Side-chain swaps in a minibinder against an S1 RNA-binding domain-containing protein

The target is an S1 RNA-binding domain-containing protein from Actinomycetes.

Target sequence: MDEPRVPLAAWQEFLSARAEGGVFEGEVVSVVPFGAFVEVGGGVHGLLHKSEWRTAPETGQTIRVRINQIDLDGRRVSLLPA

Starting binder: SNLSEEEYEELKEEIKEIIKEYMKEKGKEDFELPEDADEEDASDVYEILKEKYDDEEEIEKVLADIYYEYLLRN

A model of the two together, with the target as the first chain:
């Protein structure tokens, strides 16, 4: 067991739901000095880097985002604000 | 600059040890990584790392990987 990753089924459902592309909602689960970690469904997380925001989001906030890059090996994404 | 896979893993382990030592000093030695880190602890660790290392982007990449690992376990 190397690094933990989102289960394959949840990752595949996430990718399938994003086949349309576009904007979706995520819940901010942690805010750190370099960005915000956002849960985007099925246990999948993404990072919204601080360089992308005008105002730091707050833990518990629901925000509108879109995918920037997909890390297939890590089963995670980087995010942009919508 | 990009690190080799081995160099990256060594850096990651080094940073994990720095975080562990910080949490030990704060009386939180049973918590290895950001599980119980509050916003102030996260900020302090980040500043310590920025003073020790020159490449801020690499530090952020390593820290993100560490946080991802923790979030997935809990």
């Amino acid at each position: 067991m190397d690094e933990p990753r989102v289960p394959l089924a949840a990752w595949q459902e996430f990718l399938s739901a994003r086949a349309e592309g576009g904007v979706f909602e995520g819940e901010v689960v942690s805010v750190v000095p370099f960005g915000a970690f956002v849960e985007v469904g099925g246990g999948v997380h993404g990072l919204l880097h601080k360089s992308e925001w005008r105002t730091a989001p707050e833990t518990g906030q629901t925000i509108r985002v879109r995918i920037n890059q997909i890390d297939l090996d890590g089963r995670r994404v980087s995010l942009l604000p919508a | 600059s990009n690190l080799s896979e081995e160099e990256y893993e060594e850096l990651k382990e080094e940073i994990k040890e720095i975080i562990k030592e910080y949490m030990k000093e704060k009386g939180k030695e049973d918590f290895e990584l950001p599980e119980d880190a509050d916003e102030e602890d996260a900020s302090d660790v980040y500043e310590i790392l920025k003073e020790k290392y020159d490449d801020e982007e690499e530090i952020e990449k390593v820290l993100a990987d560490i946080y991802y690992e923790y979030l997935l376990r809990n």

All structures and outcomes here are computed predictions, with no measured affinities behind them.

Q: How does the starting binder fare with Y to R at position 46, E to K at 60, A to R at 64 and L to A at 71?

A: It ranks far worse. The original residues cover target P33, F34, F37 and H45, and binder E60 hydrogen-bonds to target H49. The variant has no reliable pose, perhaps because positive charges suit this largely nonpolar surface poorly.

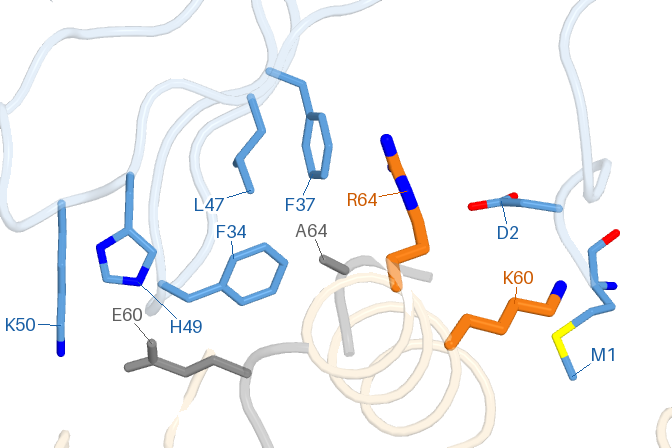
A to R at 64 and E to K at 60 near target F34, F37 and H49, with old side chains gray, new ones orange and target residues blue. In every panel, a dashed line is a polar contact in that particular model; some don't hold up in repeat predictions, and the text doesn't count them.

Q: What does D to W at position 65 do?

A: It is expected to reduce affinity. Tryptophan trades a salt bridge to target R76 for packing against F37, L47 and R76. The binder shifts, gaining some contacts but losing others, including its Y68 hydrogen bond to the target L47 backbone.

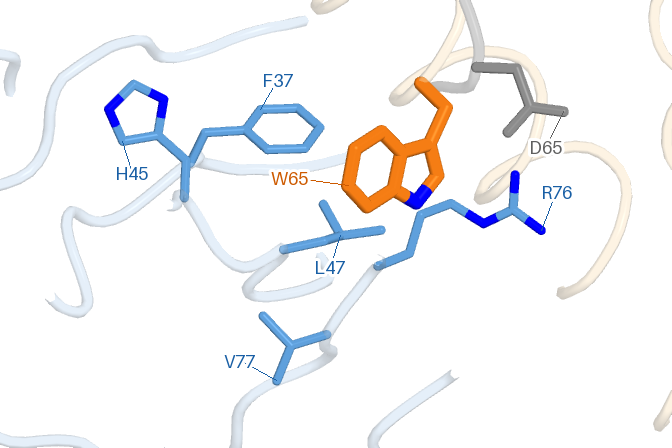
D to W at 65, beside target F37, L47 and R76.

Q: What about E to I at position 60, D to L at 65, Y to F at 68 and L to T at 71?

A: The set is predicted to be very harmful. It removes the groups that bond to target H49, R76 and the backbone of L47 and V77, and the binder can no longer be placed with confidence.

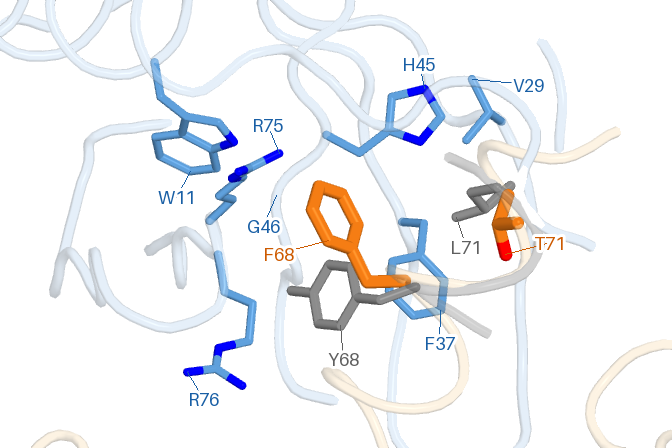
Y to F at 68 and L to T at 71, near target F37 and H45.

Q: What follows from K to H at position 12, E to D at 60, A to E at 64 and E to K at 69?

A: Affinity is expected to fall sharply. Originally, binder K12 forms a salt bridge with target E3, and binder A64 rests on target F34 and F37. A carboxylate beside those rings may be costly, but no dependable pose shows this.

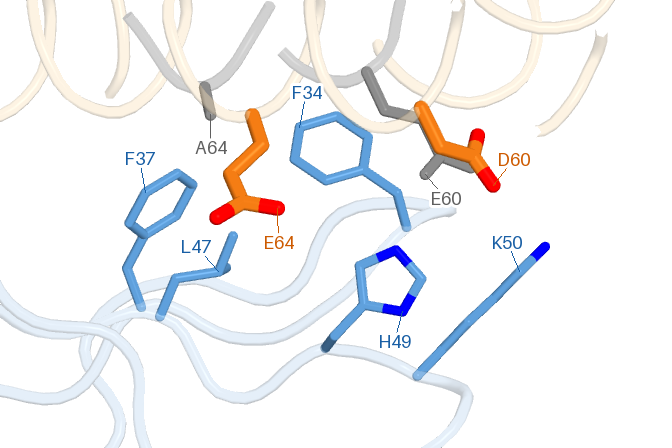
A to E at 64 and E to D at 60, near target F34, F37 and H49.

Q: How does Y to F at position 68 fare alone?

A: It ranks better and becomes the running best. This third-helix residue gives up hydrogen bonds to the backbone of target L47 and V77, keeps its packing against F37, H45 and R76, and now also presses on G46 and L47. The ring may seat more snugly without its hydroxyl.

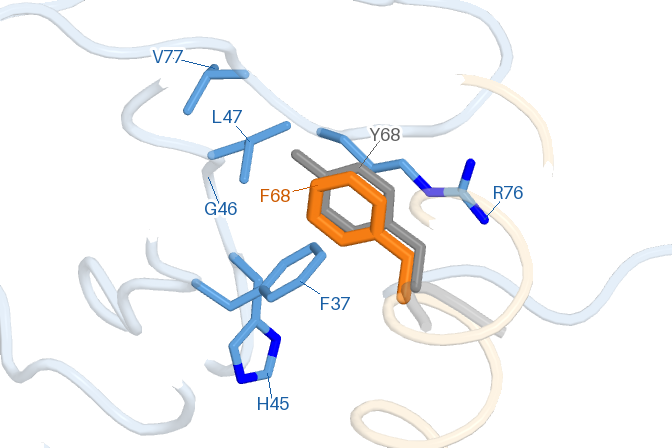
Y to F at 68, among target F37, H45, G46, L47 and R76.

Q: With binder F68 carried forward, what do E to K at position 35, S to E at 43 and L to A at 72 do?

A: They are predicted to be neutral, and the running best stands. Loop residue 35 loses target S30, residue 43 settles against target P33, and alanine keeps target P4 and R5 but loses V6. These changes may cancel or simply matter little.

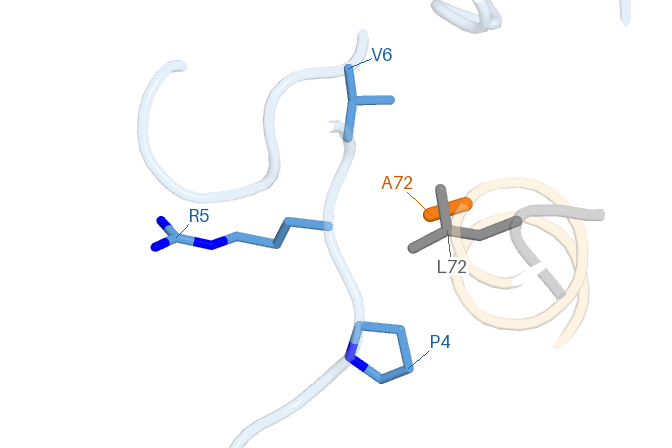
L to A at 72, beside target P4, R5 and V6.

Q: What about A to M at position 64, D to T at 65, Y to A at 67 and L to F at 71?

A: This variant ranks far worse, and its placement is uncertain. It loses the charge that pairs with target R76 and the ring that covers V32 and F37, while larger side chains may crowd target F37.

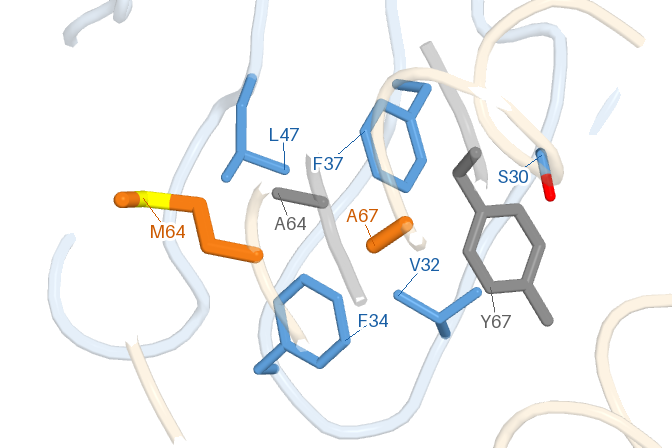
A to M at 64 and Y to A at 67, overlaid on the earlier pose near target V32, F34 and F37.

Q: How do A to F at position 42, S to I at 43 and F to L at 68 fare?

A: They are predicted to be strongly deleterious. Bulk replaces small second-helix residues that graze target P33, and the ring lying against target F37 and H45 disappears. No convincing pose emerges, and either change could be responsible.

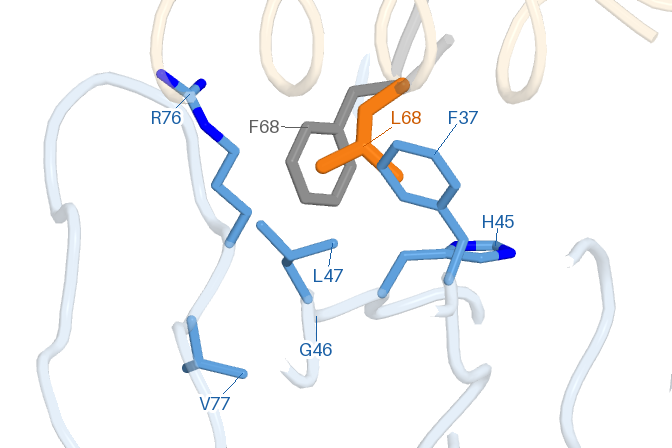
F to L at 68, among target F37, H45 and L47.

Q: What does E to N at position 60 do alone?

A: It ranks far worse. Asparagine still meets target F34 but loses the hydrogen bond to H49, and binder Y46 loses its contact with target F34. Both losses may matter in this particular sequence.

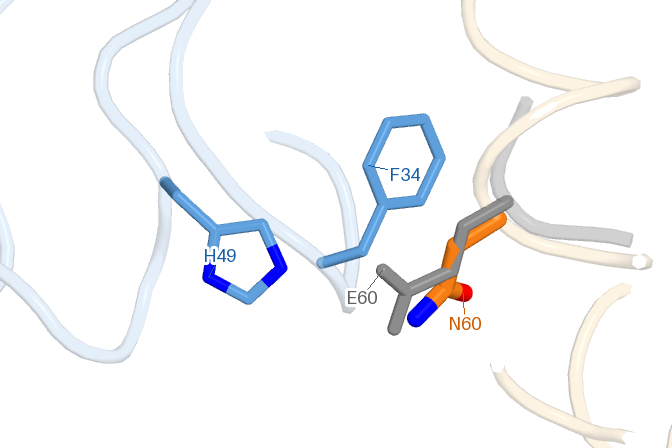
E to N at 60, beside target F34 and H49.

Q: What about E to F at position 39, Y to E at 46, E to Q at 60 and F to Y at 68?

A: Together they are expected to reduce affinity greatly, leaving no trustworthy pose. Tyrosine undoes the earlier gain at 68, and a charge replaces the binder ring covering target P33 and F34, which plausibly adds to the cost.

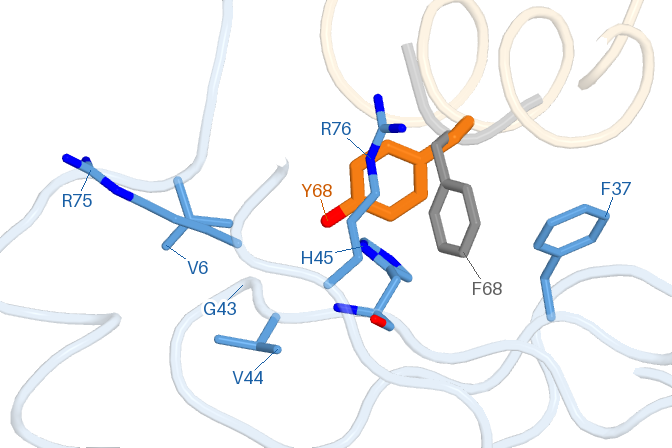
F to Y at 68, overlaid on the earlier pose near target F37, H45 and R76.

Q: What comes of E to M at position 60, A to I at 64, E to Q at 69 and L to V at 72?

A: The variant ranks worse. Methionine touches target H49 without hydrogen bonding, isoleucine meets target F34 and L47 instead of F37, and valine loses target V6. Glutamine's new hydrogen bond to target E3 apparently does not compensate.

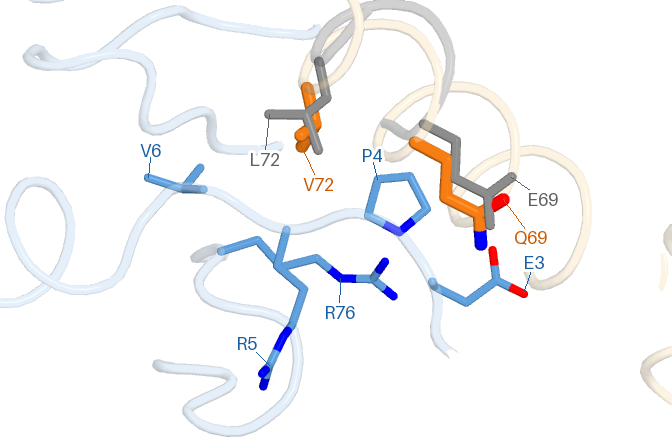
L to V at 72 and E to Q at 69, near target E3, P4 and V6.

Q: How do A to F at position 37, E to V at 56 and F to W at 68 fare?

A: They are predicted to be very harmful. Binder positions 37 and 56 make no lasting target contact before or after. Tryptophan keeps most of phenylalanine's neighbours but loses target L47.

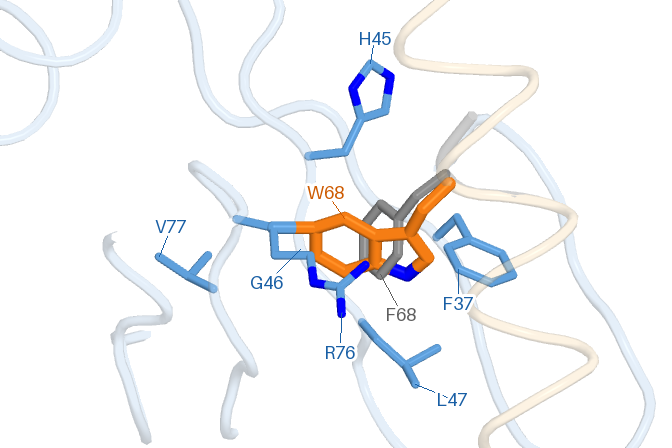
F to W at 68, among target F37, G46 and L47.

Q: And F to W at position 68 by itself?

A: It is predicted to be deleterious. Here tryptophan hydrogen-bonds to the target H45 backbone but stops packing against H45 and G46, suggesting that the larger ring fits less well. The drop is smaller than the previous one, so the swaps at 37 and 56 probably added a cost that their contacts do not explain.

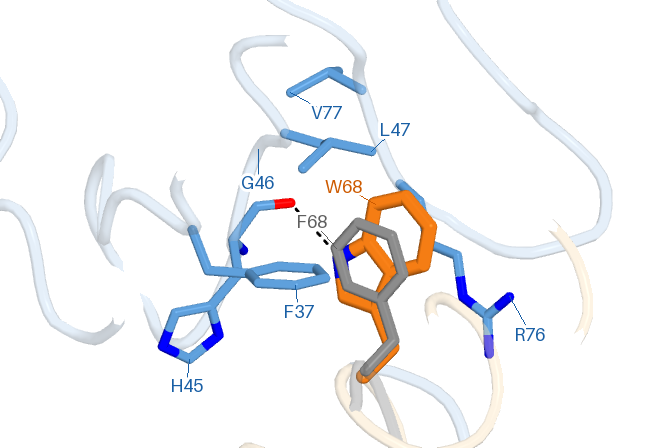
F to W at 68, beside target H45, G46 and R76.

Q: What about A to T at position 42, E to R at 60 and F to L at 68?

A: This combination ranks far worse and yields no settled pose. Arginine cannot accept a hydrogen bond from target H49 as glutamate can, and leucine may underfill the site beside target F37. Neither swap is tested alone.

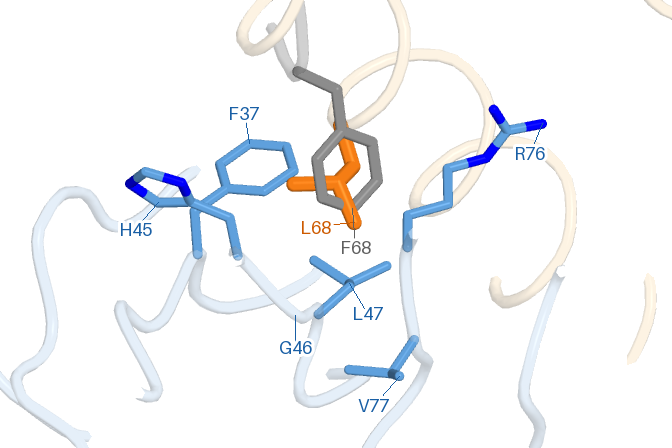
F to L at 68, near target F37, G46 and R76.

Q: What follows from E to R at position 35, E to D at 39, Y to W at 46 and L to K at 71?

A: A large loss of affinity is expected. Tryptophan preserves contact with target P33 and F34, but arginine only brushes target S30. Where leucine lay against target V29, F37 and H45, lysine merely grazes H45, so lost hydrophobic packing is a likely contributor.

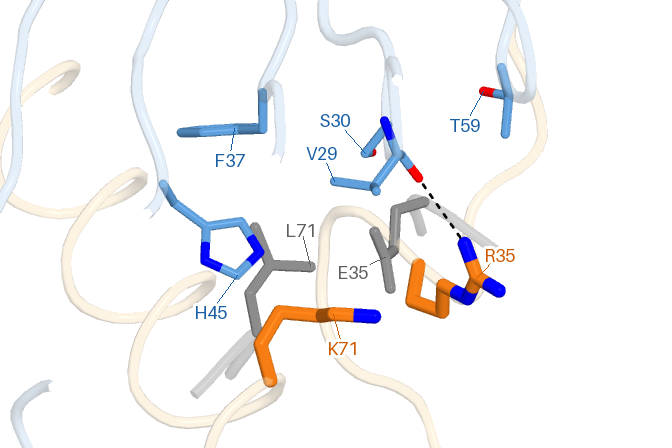
E to R at 35 and L to K at 71, near target V29, S30, F37 and H45.

Q: How do A to V at position 37, E to N at 60 and L to A at 72 fare?

A: They are predicted to be beneficial, and all three join the running best. Valine makes no lasting target contact, asparagine loses the bond to target H49, and alanine loses target V6. Elsewhere, binder P34, E39 and R73 gain packing against target S30, V31 and P4, respectively. That may offset the losses, though why asparagine is tolerated here and not alone remains unclear.

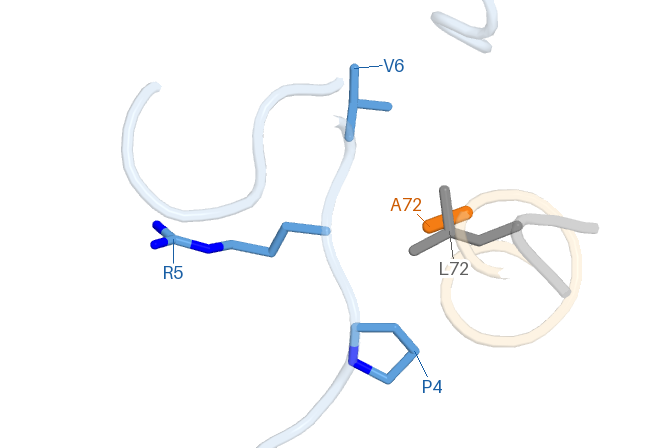
L to A at 72, alongside target P4, R5 and V6.

Q: What do S to K at position 43, A to T at 64, Y to A at 70 and R to S at 73 do?

A: They are expected to enhance affinity and are kept. Residue 43 still skims target P33, and residue 70 has no steady contact. Threonine touches target F34 and F37 more lightly than alanine did and brushes L47 and R76, while serine loosens the contact with target P4. Binder Y67 gains target S30, but the contacts do not clearly explain the improvement.

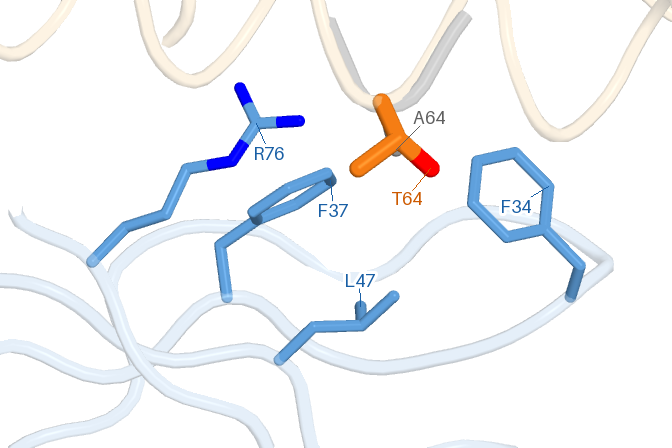
A to T at 64, among target F34, F37, L47 and R76.

This last variant is the overall best and ranks far better than the start. It carries V37, K43, N60, T64, F68, A70, A72 and S73.

Final binder: SNLSEEEYEELKEEIKEIIKEYMKEKGKEDFELPEDVDEEDAKDVYEILKEKYDDEEEINKVLTDIYFEALASN

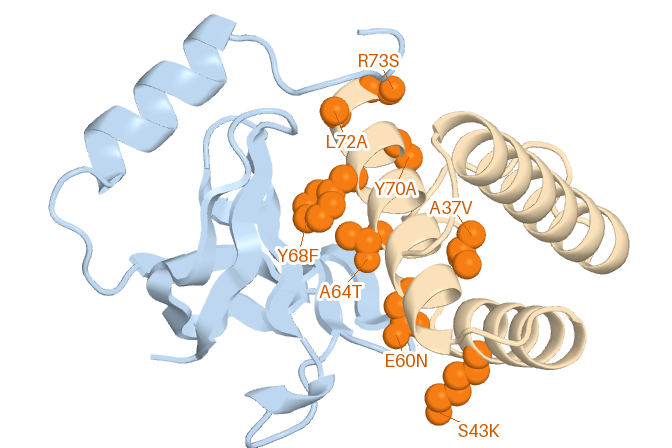
The final complex, with the target pale blue, the binder pale orange and side chains that differ from the start as orange spheres.

The predictions favor a binder that covers the target's exposed nonpolar surface with aromatic and aliphatic side chains, mostly from its third helix. The clearest preference is phenylalanine at 68, against target F37, H45, G46, L47 and R76, where tyrosine and tryptophan rank worse despite their hydrogen bonds. Around it, binder Y67 and L71 also meet target F37, and binder Y46 and L63 meet target F34. Binder D65 and K12 supply opposite charges for target R76 and E3.

Position 72 can be small, while position 60 favors glutamate unless asparagine comes with accompanying swaps. The predictions disfavor tryptophan at 65 and, on the weaker evidence of combined swaps, leucine at 68 and charged side chains at 46, 64 or 71.